The target is diacylglycerol O-acyltransferase from rosids, possibly a single domain of it.

Target sequence: MGVKADVRKESGDEPLSPMARLFHQPDSNIFIIVMIGLTTKIDSQVIKASLVRTLLRHPRFSSLQVVDETVEGGMKWVPTGVDLDNHVIVPKLEPNNIIDSTTDKIVEDYISNLSKSTIEMSIPMWDLHLLNIKTSYAEAVGVFRLHHSLGNGTSLMSLLLAWYS

Starting nanobody, numbered sequentially along the chain: QVQLQESGGGLVQAGGSLRLSCAASGSIFDIDLMGWYRQAPGKQRELLASITSVGSTNYADSVKDRFTISRDNAKNTVYLQINSLKPEDTAVYYCNSKRYFFLFPGAEYWGQGTQVTVSS

The predicted pose of the binder on its target:
């Protein structure tokens, strides 16, 4: 019979840092939203392929955050398979009969509604919304949302730089 | 850098078939999208088929019932099976690769092309 210590030594089940646990408290339960303007329309199948090579190489984006009942207030990262159909969202955005820059407002309203919602802890706590609608500033808009426990501004920049190379 | 080498072109009679190959330097898992294009004299280069690093495929309507794209990870090679060939399929066929940086289009590379000539 394997003990928990042996499982932890051989698996990716590591405790959340104290800072990461803080972001699960009610007053600090924050999602980061990054809006990305693109010069071309987005093919979701191509983006899913790119995410396998890039984002999913980072363990936090392919792990669950699970309560550790052996430690009061404890949480741990548990590696999981990622179903990208649950993470790459391609919403159907239908322009109303409103003309001109109404597409900018459609995007703004989408992001505003997204900022009021959460991601279930039953999947890795991030998603990517591909808004294939031309705006005044972009041919398409990517909206990357992640729970703050997965990273901050500095760690996101480091991640992007690693993918560039 | 990615280097692409096409092969398998040639002269074929109408109704015939060819299998084009595109060998890539390095692992094709590092290339997010591989595609086949063709260009006939005096015409614009057109996309025929593409395949992602995870196997999802896409086809131009003009060829979707006659052409099949596939990949062989062990050989770092992408294939285009071209069936029921017609004289209007005569063109230079090019392999293309694209790599993405997260959501952003990155490097794009082209092969030198392989000639397909279909005689009646």
């Amino acid at each position: 019979m394997g003990v928990k210590a042996d499982v932890r030594k051989e698996s990716g089940d590591e405790p959340l840092s104290p800072m990461a646990r803080l972001f699960h408290q009610p007053d600090s339960n924050i999602f980061i939203i990054v809006m990305i303007g693109l010069t071309t329309k987005i093919d979701s199948q191509v983006i899913k392929a790119s995410l396998v090579r890039t984002l999913l190489r980072h363990p936090r984006f392919s792990s669950l955050q699970v309560v550790d009942e052996t430690v009061e207030g404890g949480m741990k990262w548990v590696p999981t398979g990622v179903d990208l159909d649950n993470h790459v969202i391609v919403p159907k955005l239908e322009p109303n009969n409103i003309i001109d820059s109404t597409t900018d407002k459609i995007v703004e309203d989408y992001i505003s509604n997204l900022s009021k919602s959460t991601i279930e802890m039953s999947i890795p706590m991030w998603d990517l919304h591909l808004l294939n609608i031309k705006t005044s500033y972009a041919e398409a808009v990517g909206v990357f949302r992640l729970h703050h426990s997965l990273g901050n501004g500095t760690s996101l920049m480091s991640l992007l730089l690693a993918w560039y190379s | 850098q990615v280097q692409l080498q096409e092969s398998g072109g040639g002269l074929v009679q109408a109704g015939g078939s060819l299998r084009l190959s595109c060998a890539a330097s390095g692992s094709i898992f590092d290339i997010d999208l591989m595609g086949w294009y063709r260009q006939a004299p005096g015409k614009q280069r057109e996309l025929l088929a593409s395949i992602t690093s995870v196997g999802s495929t896409n086809y131009a309507d003009s060829v979707k019932d006659r052409f099949t794209i596939s990949r062989d990870n062990a050989k770092n090679t992408v294939y285009l099976q071209i069936n029921s060939l017609k004289p209007e399929d005569t063109a230079v066929y090019y392999c293309n690769s694209k790599r993405y940086f997260f959501l952003f289009p990155g490097a794009e590379y082209w092969g030198q092309g392989t000639q397909v000539t279909v005689s009646s």

All structures and binding effects here are computed predictions, not measurements.

## Trial 1

Problem: What does the swap Thr57Phe in the nanobody's CDR2 do to binding?

Solution: It is predicted to boost binding, and the variant becomes the incumbent, the design on which further swaps are made. Neither threonine nor the larger phenylalanine keeps a stable contact with the target, so the contacts do not explain the gain.

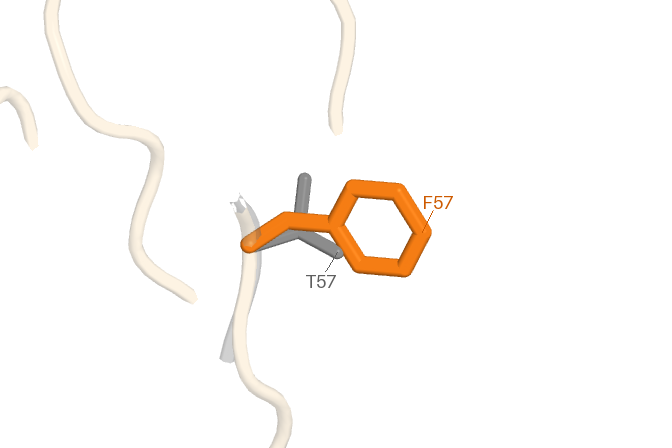
Thr57Phe has its old side chain in gray and its new one in orange, with no target residue (blue in other close-ups) near enough to draw. Each close-up shows one of several predicted models, with close polar atoms joined by dashes; the text goes by what most predictions agree on, which may be fewer bonds.

## Trial 2

Problem: How does Asp32Leu in CDR1 fare alongside Arg99Gln and Tyr100Ile in CDR3?

Solution: The variant underperforms badly in silico and is dropped. In the incumbent, Asp32 forms a salt bridge with target Arg53, Arg99 lies against that same positive residue, and Tyr100 rests on target Val46 and Ile47. The variant cannot be placed reliably, but losing the acid and the ring may outweigh any relief of charge repulsion.

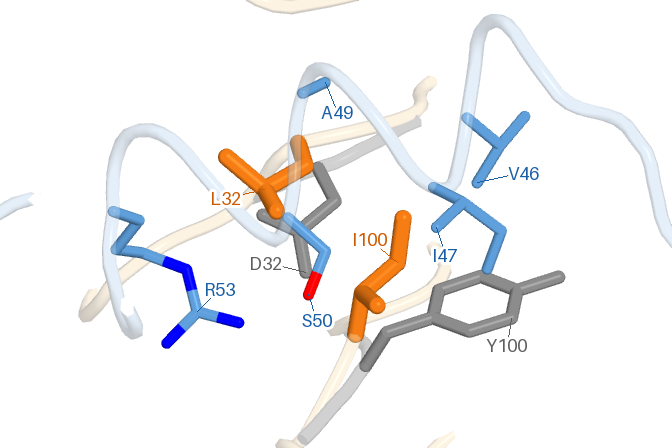
Tyr100Ile and Asp32Leu are overlaid on the incumbent's pose near target Val46, Ile47 and Arg53.

## Trial 3

Problem: What follows from Asp30Tyr in CDR1 with Tyr100Asn and Leu103Phe in CDR3?

Solution: This design is predicted to bind far more weakly, so the incumbent stays. Binder Asp30 only grazes target Arg53, whereas Tyr100 covers target Val46 and Ile47, and Leu103 nestles among target Ile36, Leu38, Ile47 and Leu128. Disturbing these hydrophobic contacts is a plausible cause, though the new binding geometry is uncertain.

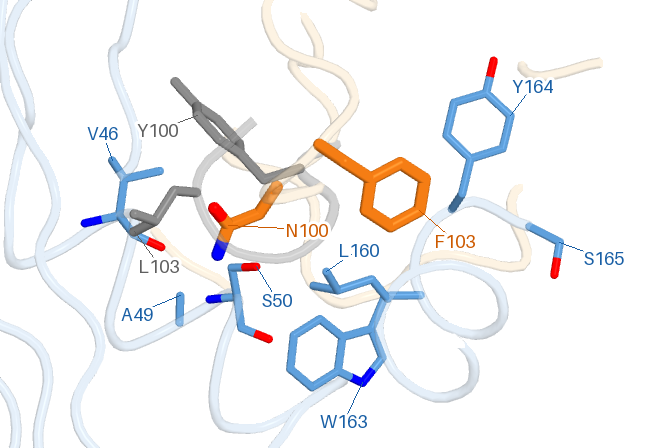
Leu103Phe and Tyr100Asn are superimposed on the incumbent's pose, with target residues including Val46, Ser50 and Trp163.

## Trial 4

Problem: What happens with Thr52Ser in CDR2 and Phe102Arg in CDR3?

Solution: The pair is predicted to diminish binding sharply and is discarded. Binder Thr52 touches target Val46 and Ala49, while Phe102 sits among target Ile36, Leu51, Phe144 and Trp163. No dependable model of the new complex emerges. Burying a charge in such oily surroundings is probably costly, although the serine may also contribute.

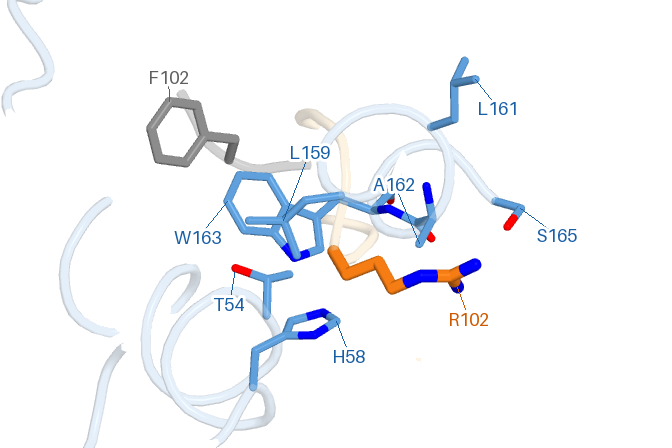
Phe102Arg is laid over the incumbent's pose beside target Thr54, His58, Leu159 and Trp163.

## Trial 5

Problem: How do Phe29Ser and Leu33Phe, both in CDR1, affect the design?

Solution: It outperforms the incumbent in silico, and both swaps carry forward. Binder position 29 gives up a glancing contact with target Arg53, and position 33 still leans on target Val46. The ring may cover that valine better, or serine may suit a peripheral site better than phenylalanine. The trial cannot separate these effects.

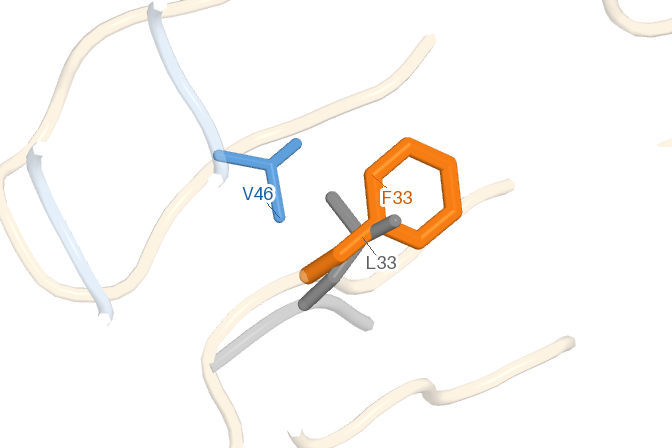
Leu33Phe is shown beside target Val46.

## Trial 6

Problem: What does Phe102Thr in CDR3 do by itself?

Solution: The nanobody is predicted to bind much more weakly, and the swap is not kept. The incumbent's Phe102 contacts target Leu51, Leu128, Phe144 and Leu160 and makes a backbone hydrogen bond with target Ser50. With threonine, the model finds no convincing placement, suggesting that a small, partly polar side chain cannot satisfy this hydrophobic pocket.

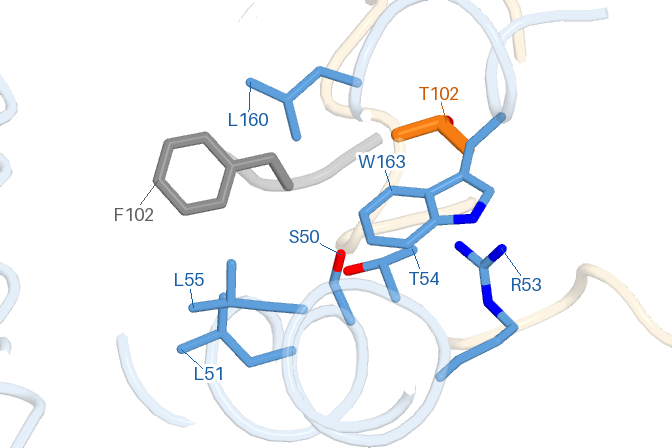
Phe102Thr is overlaid on the incumbent's pose among target Ser50, Leu51, Leu55 and Leu160.

## Trial 7

Problem: What comes of Val54Leu in CDR2 with Phe102Ile and Gly106Leu in CDR3?

Solution: Together they are predicted to boost binding, giving a new incumbent. Binder Leu54 keeps valine's contacts with target Ala49 and Val52 and also reaches Lys48. Binder Ile102 retains the backbone bond to target Ser50 and the contacts with Leu51 and Leu160, trading Leu128 and Phe144 for Leu55. Binder Leu106 meets target Tyr164, where glycine has no lasting contact.

Elsewhere, binder Asp30 gains a salt bridge to target Arg53, and Ser56 a hydrogen bond to target Gln45, while Arg99 eases away from target Arg53 and Phe104 leaves target Leu38. Wider hydrophobic coverage and the new polar bonds may explain the gain, but no single swap can be credited.

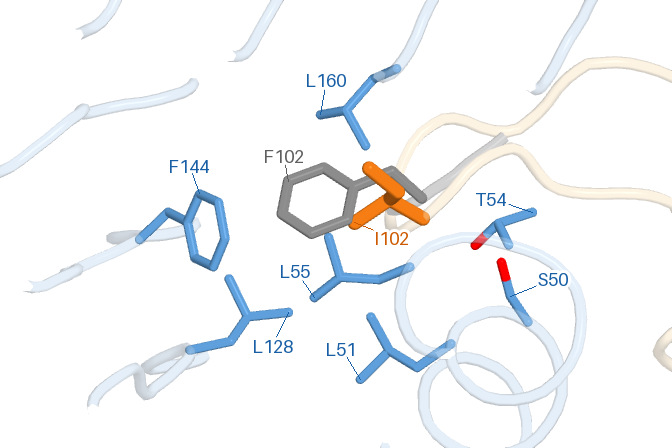
Phe102Ile is shown among target Leu51, Leu55, Leu128, Phe144 and Leu160.

## Trial 8

Problem: How does Phe33Leu in CDR1 combine with Tyr100Trp in CDR3?

Solution: In silico, the combination underperforms by a wide margin and is set aside. Binder Leu33 still touches target Val46. So does Trp100, which adds a backbone hydrogen bond with target Ser50 but loses target Ile47. The bulkier ring may fit less well, and restoring leucine may undo an earlier gain, though these modest contact changes hardly explain so large a drop.

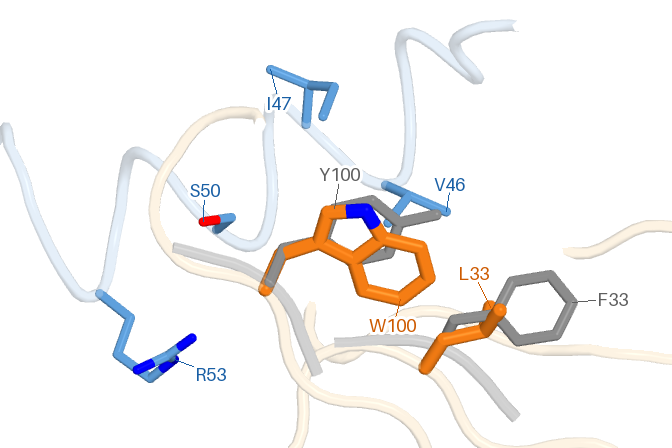
Tyr100Trp and Phe33Leu appear with target Val46, Ile47, Ser50 and Arg53.

## Trial 9

Problem: What is the effect of Ser29Met and Asp32Gln in CDR1 plus Leu103Phe in CDR3?

Solution: These swaps are predicted to diminish binding greatly, and the incumbent stands. Neutral Gln32 lies on target Ala49 and Ser50 but loses the salt bridge to Arg53. Binder Phe103 exchanges target Ile47 for Gly142, Tyr100 also loses Ile47, and Ser56 loses its bond to target Gln45. New contacts, including a backbone hydrogen bond between binder Met29 and target Arg53, apparently fail to compensate.

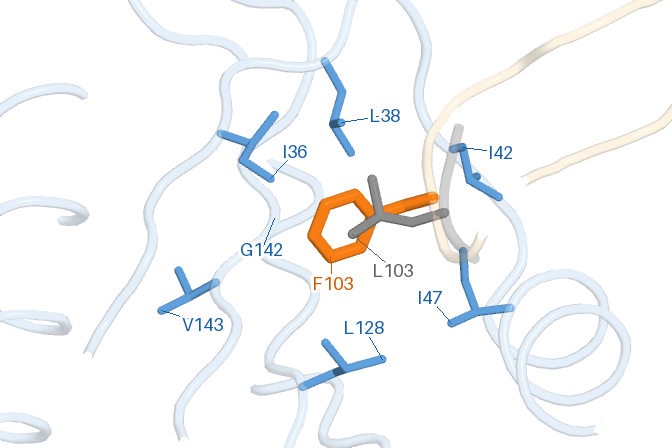
Leu103Phe is shown among target Ile36, Leu38, Ile47, Leu128 and Gly142.

## Trial 10

Problem: Where do Ser29Glu in CDR1 and Phe101Thr in CDR3 leave the design?

Solution: It is predicted to bind far more weakly, so neither swap stays. Binder Phe101 spans target Thr54, Leu160 and Tyr164, but threonine reaches only Tyr164. Binder Glu29, like serine, merely brushes target Arg53 despite its complementary charge. Loss of the ring's broad surface is the likelier cause.

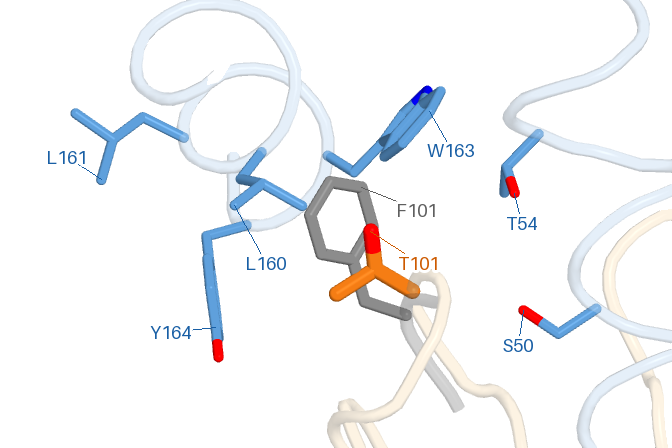
Phe101Thr appears near target Thr54, Leu160 and Tyr164.

## Trial 11

Problem: How does binding respond to Asp32Phe in CDR1 and Arg99Lys in CDR3?

Solution: The pair is predicted to diminish binding severely and is dropped. Phenylalanine cannot replace the salt bridge from binder Asp32 to target Arg53, whereas lysine preserves the charge of a residue that only skims target Arg53 and Tyr164. Suspicion therefore falls on position 32, although the variant's placement is too uncertain to confirm it.

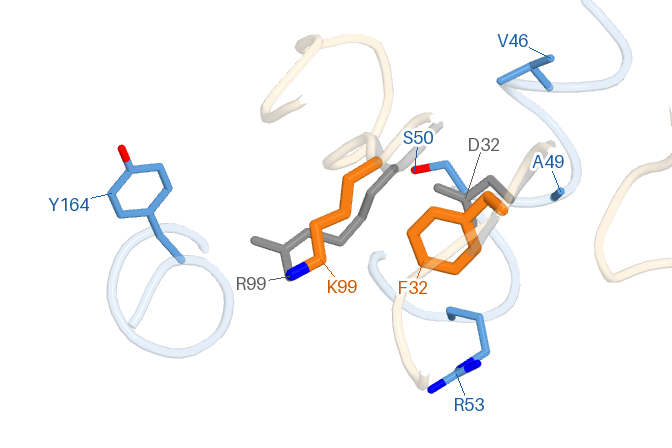
Asp32Phe and Arg99Lys are shown with target Ser50, Arg53 and Tyr164.

## Trial 12

Problem: What results from Thr52Ser in CDR2 with Phe104Met and Leu106Trp in CDR3?

Solution: The variant heavily underperforms in silico, leaving the incumbent in place. Before the swaps, binder Thr52 meets target Gln45 and Val46, Phe104 meets target Ile36, and Leu106 meets target Tyr164. Reshaping all three may spoil the fit, but without a trustworthy model of the complex the cause remains open.

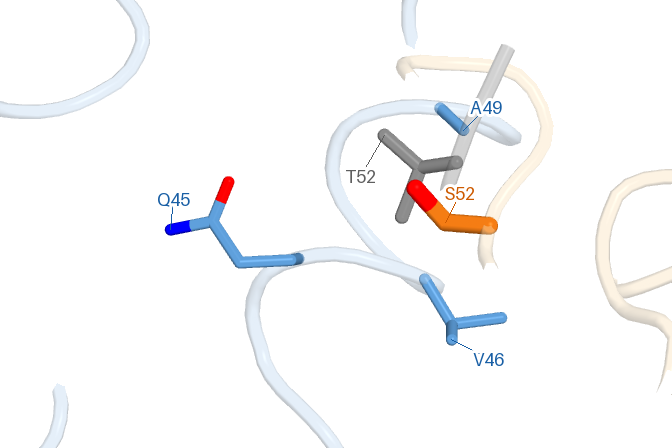
Thr52Ser is shown beside target Gln45, Val46 and Ala49.

## Trial 13

Problem: How does a design with Asp30Tyr in CDR1 and Thr52Val in CDR2 compare?

Solution: It is predicted to bind much more weakly and is not retained. Binder Tyr30 still lies against target Arg53 but forms no salt bridge. Binder Val52 keeps threonine's contacts with target Gln45 and Val46, yet nearby Ser56 loses its hold on Gln45. The lost polar interactions probably matter, even though packing at both swapped positions survives.

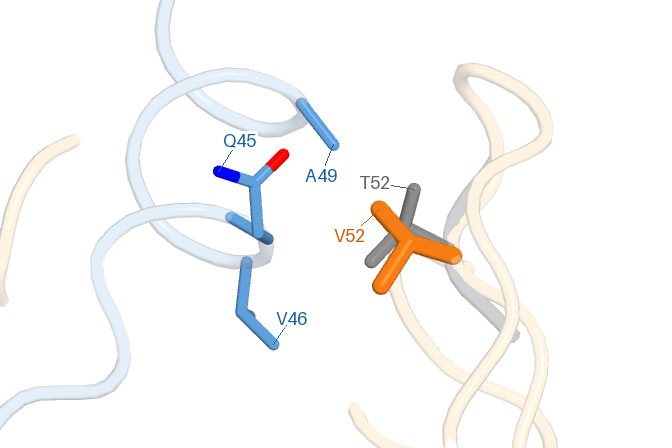
Thr52Val appears with target Gln45, Val46 and Ala49.

## Trial 14

Problem: What do Asp32Gln in CDR1 and Ile102Ser and Leu103Ile in CDR3 do together?

Solution: They are predicted to diminish binding steeply, so the incumbent remains. The variant has no reliable docked position. Glutamine removes a charge paired with target Arg53, serine withdraws hydrophobic bulk from target Leu51, Leu55 and Leu160, and isoleucine changes the branching beside target Ile36 and Leu38. Any of these could contribute.

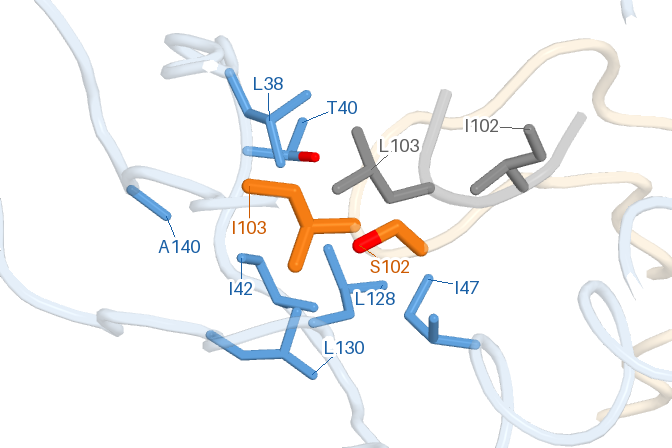
Ile102Ser and Leu103Ile are superimposed on the incumbent's pose near target Leu38, Ile47 and Leu128.

## Trial 15

Problem: What changes with Leu54Glu in CDR2 and Phe104Tyr in CDR3?

Solution: This variant underperforms greatly in silico and is discarded. Binder Glu54 might be expected to pair with target Lys48, but it loses that contact, keeping only Ala49 and Val52. Binder Tyr104 leaves target Ile36 and just grazes Leu38, while Phe101 loses target Thr54. Added polarity seems unwelcome at one or both sites.

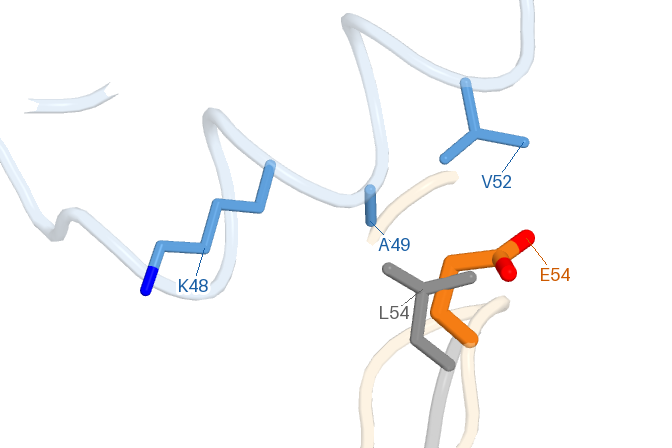
Leu54Glu is shown with target Lys48, Ala49 and Val52.

## Trial 16

Problem: How do Asp32Gly and Phe33Leu in CDR1 fare with Arg99Lys in CDR3?

Solution: The nanobody is predicted to bind far more weakly, and the incumbent is kept. Glycine removes the side chain that meets target Ser50 and Arg53 and may loosen the loop. Leucine offers target Val46 less surface, while lysine alters only marginal contacts. The model cannot settle on a binding arrangement, so these explanations are tentative.

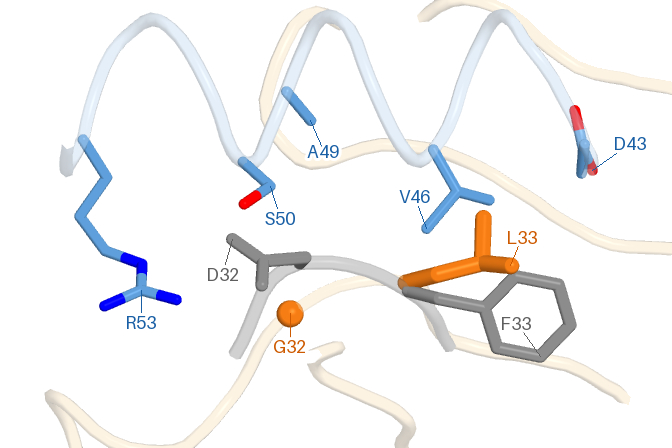
Asp32Gly and Phe33Leu are laid over the incumbent's pose near target Val46, Ser50 and Arg53.

## What the target wants

The best design overall comes from trial 7 and carries Phe29Ser, Leu33Phe, Val54Leu, Thr57Phe, Phe102Ile and Gly106Leu. It is predicted to bind far more tightly than the starting nanobody, and its interface is modeled with confidence.

Final sequence: QVQLQESGGGLVQAGGSLRLSCAASGSISDIDFMGWYRQAPGKQRELLASITSLGSFNYADSVKDRFTISRDNAKNTVYLQINSLKPEDTAVYYCNSKRYFILFPLAEYWGQGTQVTVSS

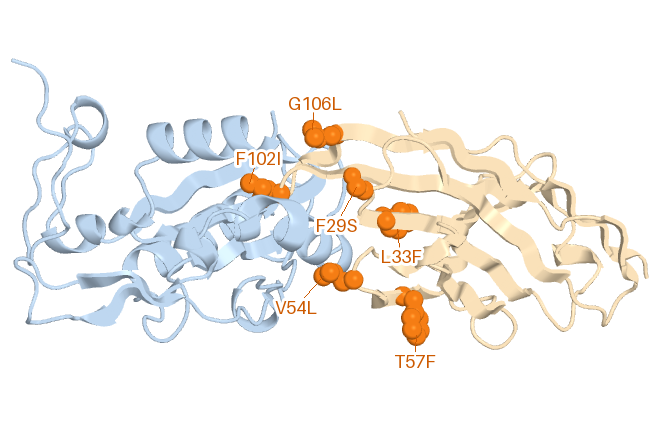
The final complex has the target in pale blue and the binder in pale orange, with side chains that differ from the start as orange spheres.

The predictions favor a hydrophobic CDR3. Binder Tyr100 covers target Val46 and Ile47, Phe101 and Leu106 meet target Tyr164, and Leu103 and Phe104 reach the strand bearing target Ile36. Position 102 faces the target's helical Leu51 and Leu160 and accepts isoleucine or phenylalanine, while threonine alone is enough to cause a large predicted loss.

Around this core, the favored binder keeps acidic Asp30 and Asp32 beside target Arg53, Thr52 and hydrogen-bonding Ser56 at target Gln45, and nonpolar Phe33 and Leu54 along the same target helix. Binder Phe57 is favored for reasons the contacts do not reveal.

Although most of the evidence comes from combined swaps, the predictions argue against removing either acid, putting small polar or charged side chains into the CDR3 core, and assuming that a larger side chain will improve positions 100, 103 or 106.